# Design review: a nanobody against a Sphingobacterium fibronectin type-III domain-containing protein

The target was a fibronectin type-III domain-containing protein from Sphingobacterium, possibly a single domain of it.

Target sequence: MRKEKVISNYKALSDYELSTLAGRVLKAMQETSTQASFPNPNPGLTDLETIVNDYITKHEIASRRGSALEISLKNESRDALLFALKNLAHHVNEVANGQLSLLLSTGLVLVSKPSSSELPLVTSRIQLRDGRISGQMRLDFTPLKRVWEYEVEVGREDATNTVEWFETFNTTSSRGNVLTDRVPGIKYFVRVRARNSKGMGDWSEAVSLIAR

Starting nanobody: EVQLVESGGGVVQPGRSLRLSCAASGFTISSYGMHWVRQAPGKGLEWIGNIYRGGSTYYNPSLKSLVTISRDDSTNTLYLQMNSLRAEDTAIYYCARELFAEPPYYNGEFLLAYWGKGTLVTVSS

Computed backbone of the complex, before any changes:
């Protein structure tokens, strides 16, 4: 059984999202009950407050018509905040040791895993859209980490309304995959699976689109 | 302020069905991936399933035939329908919202940033 934890890397957040999260974490960590659970945080609460408030201030300044200097100062404060949150998350994970109530009390973001598997996970959020010209379709999906490639199958319904998977290709990209030579008016189905060193994952659910 | 409030829990007999609700406020429920997870007494978290922005649902394979996740965008409410309940379904049921509206990647982990307080379901004779 995998122990629950909070994430340590918040780099992908926008400035707005990060400032909101940082404020939430600071407020949560300052609560008396949280301090009792985490009596020796890293960074200490005084340092955390300084770092969070400095970023929030500099983000607000930079967002109003930020000069190159003001944007640079905000970016430096952002880097300091990201480092502080990374250290705090490591400390919280060590002390909480998988206890959900402790993890949630910190305001940090919980990681949830649906299952443990060595094979690639099912590819998700598959979108099939019209391309730029007639007969083209664009395929995008959420990238999976630690995979070698994706296999894409294209199908159409046969006379019995069963999908016949008639075309297969491989790609390393989750975005900007262009399907060409689609006949306008024909409904096409697409599914995707990933491959890693252990083999192929399961097929995604199929999505469909009528070509134009 | 983002808030999630679960309801509909209680004591039910084995074999019965139950629908849980999660009222969301402070955000538009259809803009984020929404999840149901549960924790049985003395156990770790078990992911039940999710519903994405476009309405597509995915389920824990061990629960797929027993549960259905839906949402009502007009009431900003997430639902979990559970059928043929068993004693092992006794748990605290949580709804949760993903951190990102558009996750930058998926590595087998969901990043669940906002959680409800949970609702207790007890399945017993």
């Amino acid at each position: 059984m995998r122990k629950e934890k909070v994430i340590s890397n918040y780099k992908a957040l926008s400035d707005y999202e990060l400032s909101t999260l940082a404020g939430r974490v600071l407020k949560a960590m300052q609560e008396t009950s949280t301090q009792a659970s985490f009596p020796n945080p890293n960074p200490g609460l005084t340092d955390l407050e300084t770092i969070v408030n400095d970023y929030i201030t500099k983000h607000e300044i930079a967002s109003r018509r930020g000069s190159a200097l003001e944007i640079s100062l905000k970016n430096e404060s952002r880097d300091a905040l990201l480092f502080a949150l990374k250290n705090l998350a490591h400390h919280v994970n060590e002390v909480a040791n998988g206890q959900l109530s402790l993890l949630l009390s910190t305001g940090l973001v919980l990681v949830s895993k649906p299952s443990s598997s060595e094979l690639p996970l099912v590819t998700s959020r598959i979108q099939l859209r019209d391309g730029r010209i007639s007969g083209q379709m664009r395929l995008d999906f959420t990238p999976l980490k630690r995979v070698w490639e994706y296999e894409v199958e294209v199908g159409r319904e046969d006379a019995t309304n069963t999908v016949e998977w008639f075309e297969t290709f491989n790609t390393t990209s989750s975005r900007g995959n262009v399907l060409t030579d689609r006949v306008p008016g024909i409904k096409y189905f697409v599914r995707v699976r990933a491959r890693n060193s252990k083999g192929m994952g399961d097929w995604s659910e199929a999505v469909s689109l009528i070509a134009r | 302020e983002v808030q999630l409030v679960e309801s509909g829990g209680g004591v039910v007999q084995p074999g019965r069905s139950l629908r849980l609700s999660c009222a969301a406020s402070g955000f538009t429920i259809s803009s984020y991936g929404m999840h149901w997870v549960r924790q049985a007494p003395g156990k770790g978290l078990e992911w039940i399933g999710n519903i994405y922005r476009g309405g597509s649902t995915y389920y824990n394979p061990s629960l797929k035939s027993l549960v259905t996740i839906s949402r009502d965008d007009s009431t900003n409410t997430l639902y979990l329908q559970m059928n043929s309940l068993r004693a092992e379904d006794t748990a605290i049921y949580y709804c949760a919202r993903e951190l990102f509206a558009e996750p930058p990647y998926y590595n087998g982990e969901f990043l669940l940033a906002y959680w409800g307080k949970g609702t207790l379901v007890t399945v017993s004779s």

The site centred on a short target strand, Leu110 to Ser112, and nearby helices and loops. The binder's CDR3 paired with that strand through the backbones of Phe110 and Leu112, with CDR2 and framework contacts alongside. Numbering is sequential along each chain and follows no antibody scheme.

All structures and binding outcomes here were computed, and none was measured. Each variant was built on the best design so far, called the parent sequence.

## 1. Phe100Tyr, Pro104Ile, Tyr106Glu

I'd call Phe100Tyr with Pro104Ile and Tyr106Glu a heavy loser for predicted binding. In the parent sequence, Phe100 lay against target Ala12 and Leu13, Pro104 only brushed the surface, and Tyr106 met target Leu121 and Leu144. The variant could not be placed reliably, leaving the cause unresolved.

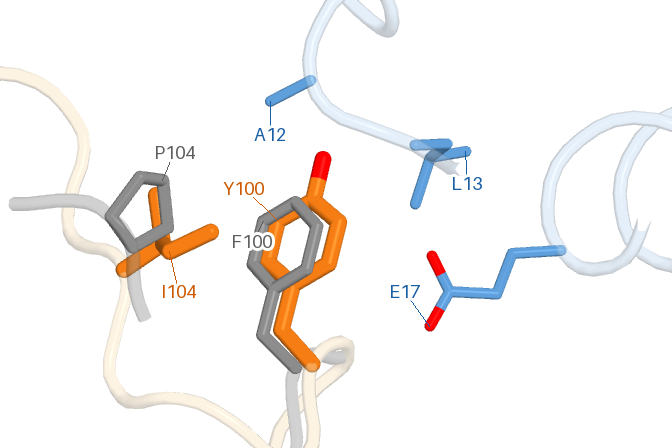
Phe100Tyr and Pro104Ile laid onto the parent pose, with old side chains gray, new ones orange, and target Ala12, Leu13 and Glu17 blue. Throughout, dashed lines are the polar contacts of just the one model drawn; the text counts only contacts that most of the models share.

## 2. Phe100Tyr, Tyr106Ser, Phe110Asn

With Phe100Tyr, Tyr106Ser and Phe110Asn, modelled association was disfavored relative to the parent sequence. Binder Phe110 had rested on target Pro114, and a small polar amide may have replaced that ring poorly. No dependable pose emerged to check this.

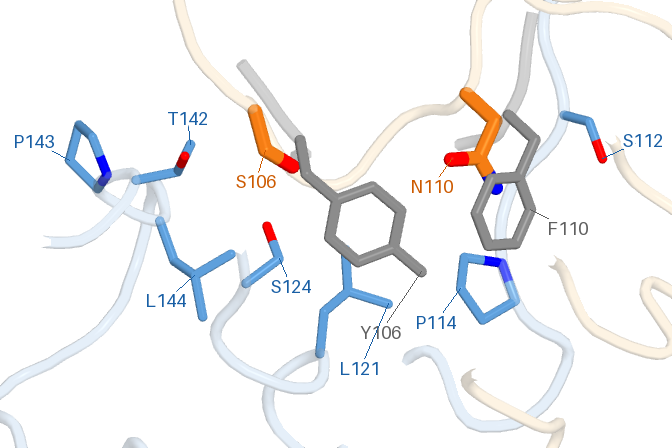
Tyr106Ser and Phe110Asn with target Ser112, Pro114, Leu121 and Leu144.

## 3. Tyr106Trp, Gly108Met, Ala113Tyr

The Tyr106Trp, Gly108Met and Ala113Tyr variant was predicted to be strongly affinity-lowering. Binder Ala113 had sat against target Val109, its backbone hydrogen-bonded to target Arg24. Every change added bulk, so crowding was plausible, but the new pose was too uncertain to tell.

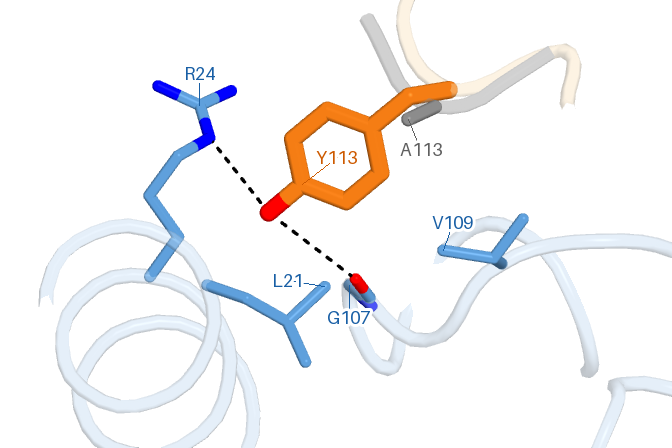
Ala113Tyr with target Leu21, Arg24 and Val109.

## 4. Leu111Tyr

Once Leu111Tyr was in the sequence, computed affinity was higher, and the change was carried forward. Leucine had contacted target Ile7, while tyrosine also reached target Val111. The larger ring probably covered this hydrophobic patch better, outweighing a lost salt bridge between binder Glu109 and target Lys113.

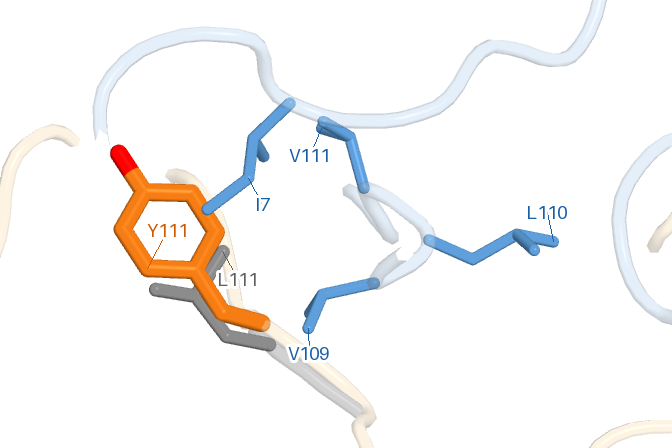
Leu111Tyr with target Ile7, Val109 and Val111.

## 5. Pro103Phe

The model estimated that Pro103Phe greatly diminished binding. Phenylalanine pressed against target Arg125, which proline had only grazed, but binder Tyr106 lost its packing with target Leu121 and Leu144. Proline restricts the backbone, so it may have held CDR3 in a useful shape.

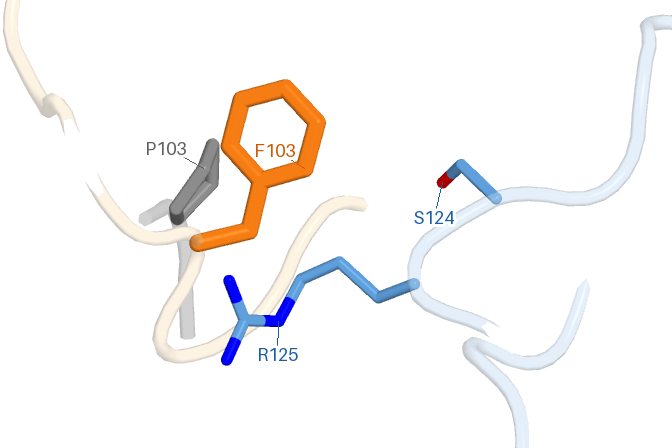
Pro103Phe with target Ser124 and Arg125.

## 6. Tyr58Arg, Phe100Gln, Tyr106Asp

By the model's reckoning, Tyr58Arg, Phe100Gln and Tyr106Asp made a stronger binder, which became the parent sequence. In CDR2, Tyr58 had leaned on target Val122, whereas Arg58 lay along target Leu121 and hydrogen-bonded to the backbone of Leu119 and Pro120.

Binder Gln100 kept the contact with target Leu13 and added hydrogen bonds to target Glu17 and the Ala12 backbone. Binder Asp106 gave up tyrosine's packing and its backbone bonds to target Pro143 and Lys145. The new polar contacts plausibly outweighed that loss, though no change was tested alone.

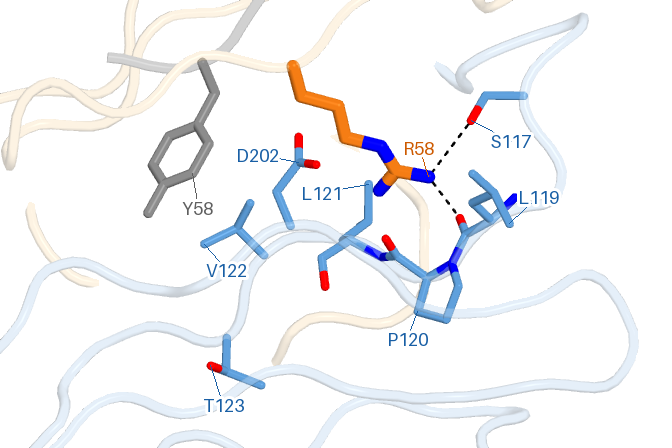
Tyr58Arg with target Leu119, Pro120, Leu121 and Val122.

## 7. Arg58Ile, Pro103Leu, Glu109Met

I'd rate Arg58Ile with Pro103Leu and Glu109Met a large loss for predicted binding. Binder Ile58 touched target Val122 but could not supply arginine's hydrogen bonds. Binder Met109 kept target Val111 but lacked the Lys113 salt bridge, which the parent sequence had regained. A new backbone bond from binder Leu103 to target Arg125 apparently did not compensate.

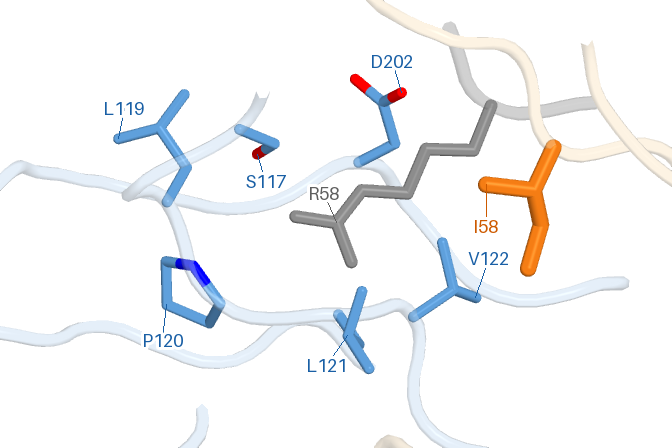
Arg58Ile with target Leu119, Pro120 and Val122.

## 8. Arg58Ser, Gly108Asn, Tyr114Phe

For the binder carrying Arg58Ser, Gly108Asn and Tyr114Phe, predicted association was strongly disfavored. The pose moved: Ser58 bonded to target Arg146, Asn108 met target Arg146 and Val147, and Phe114 settled on target Arg24. These contacts seemed a poor exchange for those lost along target Leu119 to Val122.

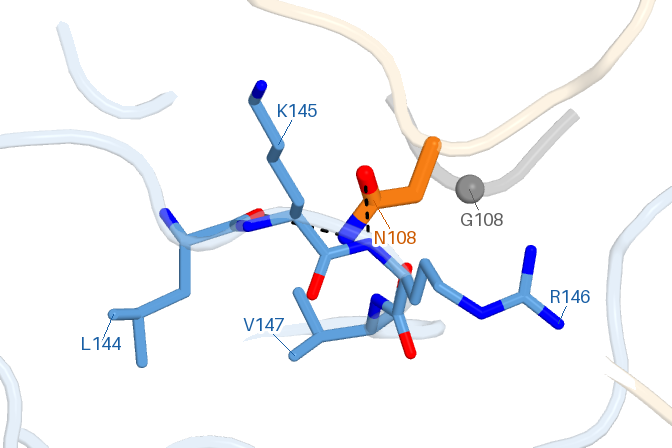
Gly108Asn with target Arg146 and Val147, the old binder laid onto the new pose.

## 9. Tyr52Phe, Leu99Ile

The Tyr52Phe and Leu99Ile variant was modelled as affinity-lowering. Binder Ile99 kept leucine's contacts with target Leu13 and Val109. Binder Phe52, lacking the hydroxyl, lost the hydrogen bond to the target Val122 backbone and met Ser124 instead, while binder Arg58 released target Leu119. Position 52 was the likelier cause, though not isolated.

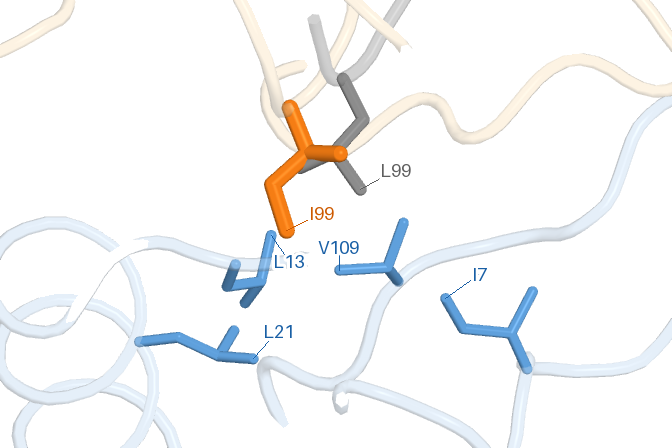
Leu99Ile with target Leu13, Leu21 and Val109.

## 10. Arg58Tyr, Leu112Phe

With Arg58Tyr and Leu112Phe in place, expected affinity was much lower. The changes removed the arginine that bonded to the target loop and enlarged a residue paired with target Leu110. Either could have hurt, and there was no trustworthy pose to separate them.

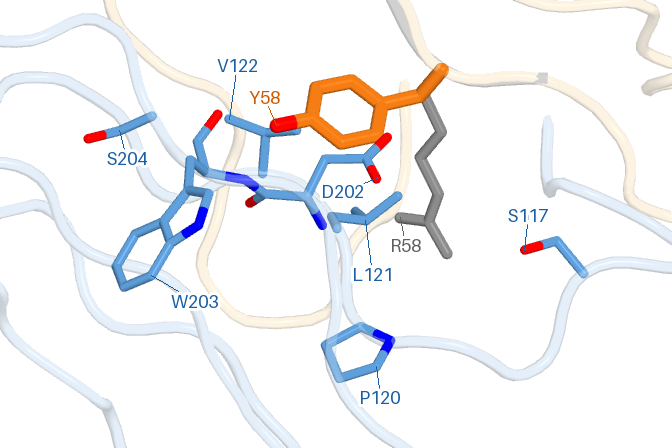
Arg58Tyr laid onto the parent pose, with target Pro120, Leu121 and Val122.

## 11. Thr57Arg, Asn107Ser

The model estimated that Thr57Arg and Asn107Ser left binding about the same, and the parent sequence stayed. Before and after, these positions only skimmed target Asp202 and Lys145, respectively. Placing arginine near aspartate was not enough to produce a salt bridge.

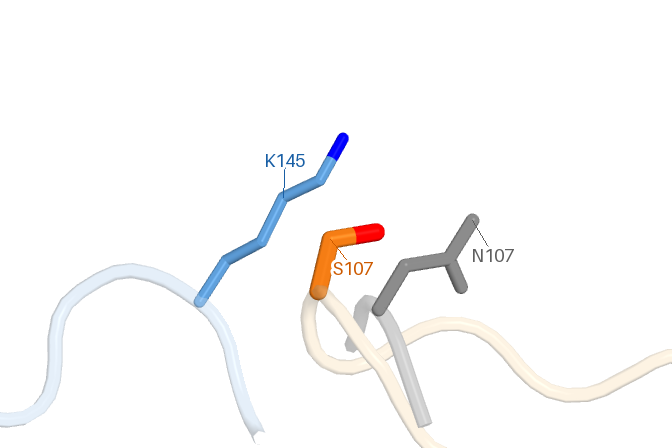
Asn107Ser with target Lys145.

## 12. Tyr105Arg, Asp106Glu

By the model's reckoning, the Tyr105Arg and Asp106Glu variant bound about as well as the parent sequence, which was retained. Neither position held the target firmly before or after, which probably explained the tolerance. Binder Tyr52 lost its hydrogen bond to target Val122 without evident cost, suggesting that bond was dispensable.

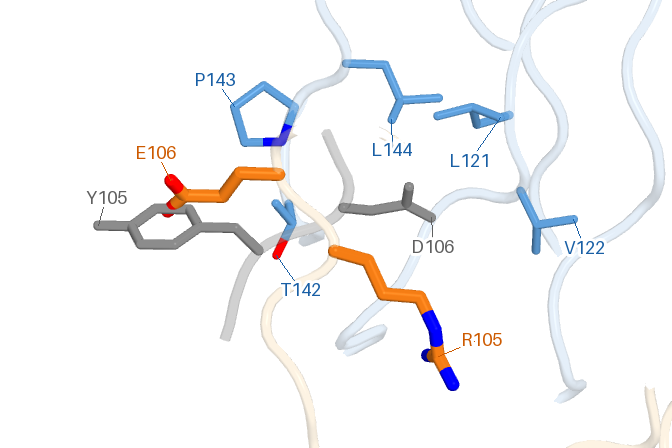
Asp106Glu and Tyr105Arg with target Leu121, Thr142 and Pro143.

## 13. Phe110Thr, Tyr111Met

I'd call Phe110Thr with Tyr111Met a loser by a wide margin in predicted binding. Binder Thr110 kept the backbone pairing with target Ser112 but no longer covered Pro114 and Leu121. Binder Met111 retained target Ile7 and traded Val111 for Val109. Strand pairing seemed insufficient without the aromatic packing around it.

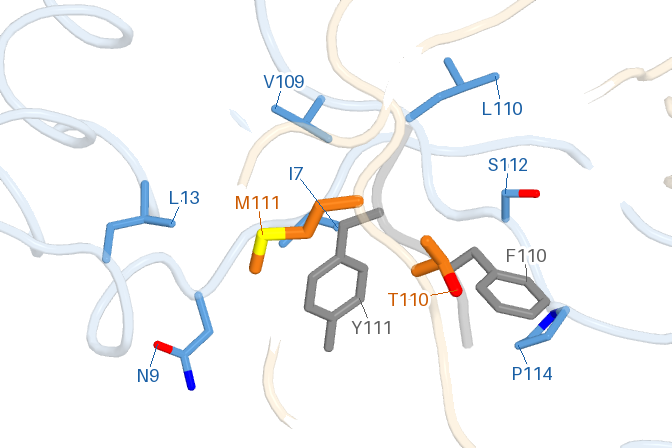
Phe110Thr and Tyr111Met with target Ile7, Val109, Ser112 and Pro114.

## 14. Tyr52Trp, Tyr111Leu

With Tyr52Trp and Tyr111Leu, computed association was less favorable than for the parent sequence. Binder Trp52 lost target Val122 and found no lasting partner, while binder Leu111 kept target Ile7 but lost Val111. The latter mirrored variant 4, although both changes may have contributed.

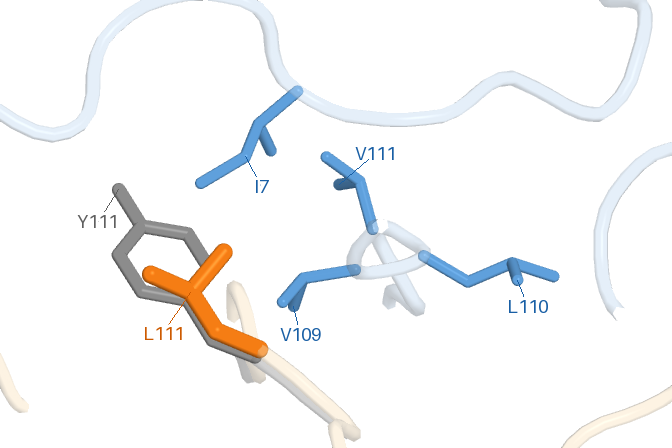
Tyr111Leu with target Ile7 and Val111.

## 15. Glu102Asp, Pro104Ser

The Glu102Asp and Pro104Ser variant was predicted to be affinity-enhancing and became the parent sequence. Binder Asp102 exchanged glutamate's salt bridge with target Arg125 for a backbone hydrogen bond. Where proline had made only glancing contact, binder Ser104 nestled against target Arg125 and Thr142.

The backbones of binder Pro103 and Ser104 also bonded to target Ser124, and binder Arg53 gained packing with target Glu205. Removing this proline may have let the loop settle closer, but the changes were not separated.

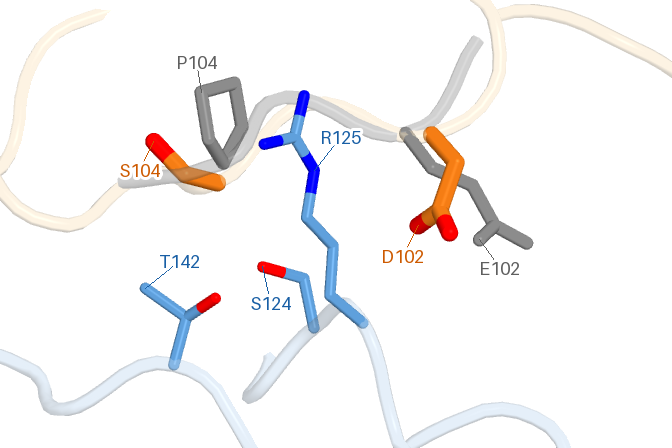
Pro104Ser and Glu102Asp with target Ser124, Arg125 and Thr142, the old binder laid onto the new pose.

## 16. Tyr52Glu, Tyr105Asp, Tyr111Gly

Once Tyr52Glu, Tyr105Asp and Tyr111Gly were introduced, predicted affinity was far lower. The tyrosines had covered target Val122, Leu121 and the Ile7/Val111 patch, respectively. In a displaced pose, binder Glu52 met target Leu121, while binder Asp105 and Gly111 made little or no contact. CDR2 also lost contacts with target Asp202 and Glu205. Acids and glycine were probably poor partners for these nonpolar surfaces.

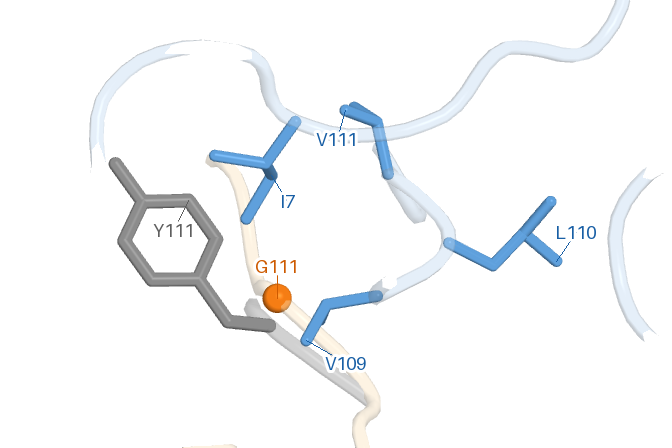
Tyr111Gly with target Ile7, Val109 and Val111.

## The best design and what the target wants

Variant 15 was the best overall, carrying Tyr58Arg, Phe100Gln, Glu102Asp, Pro104Ser, Tyr106Asp and Leu111Tyr. Its predicted binding was far better than the starting design's, with moderate confidence in the modelled interface.

Final sequence: EVQLVESGGGVVQPGRSLRLSCAASGFTISSYGMHWVRQAPGKGLEWIGNIYRGGSTRYNPSLKSLVTISRDDSTNTLYLQMNSLRAEDTAIYYCARELQADPSYDNGEFYLAYWGKGTLVTVSS

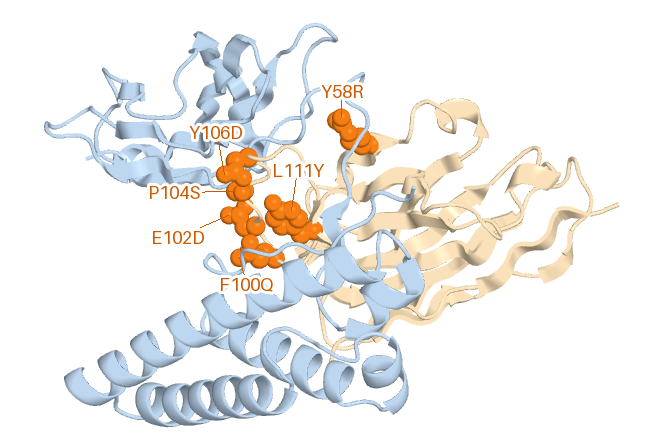
The final complex, with the target pale blue, the binder pale orange, and side chains that differ from the start as orange spheres.

The predictions favored a CDR3 paired with the target strand through binder positions 110 and 112, supported by aromatics: Phe110 over target Pro114 and Leu121, and Tyr111 over target Ile7 and Val111. Leu111Tyr was the only gain traced to a single change.

Around that core, they favored hydrogen-bond donors facing target backbone, namely binder Arg58 and Gln100, along with Tyr52 against target Val122. They also favored a binder backbone at 102 to 104 able to reach target Ser124 and Arg125, with proline at 103 and serine at 104. Binder positions 57 and 105 to 107 tolerated polar substitutions while their contacts were slight.

The predictions argued against phenylalanine at binder position 103 and, from combined changes only, against replacing Arg58 or Tyr52, stripping the rings from 110 and 111, or adding bulk at 108, 112 or 113.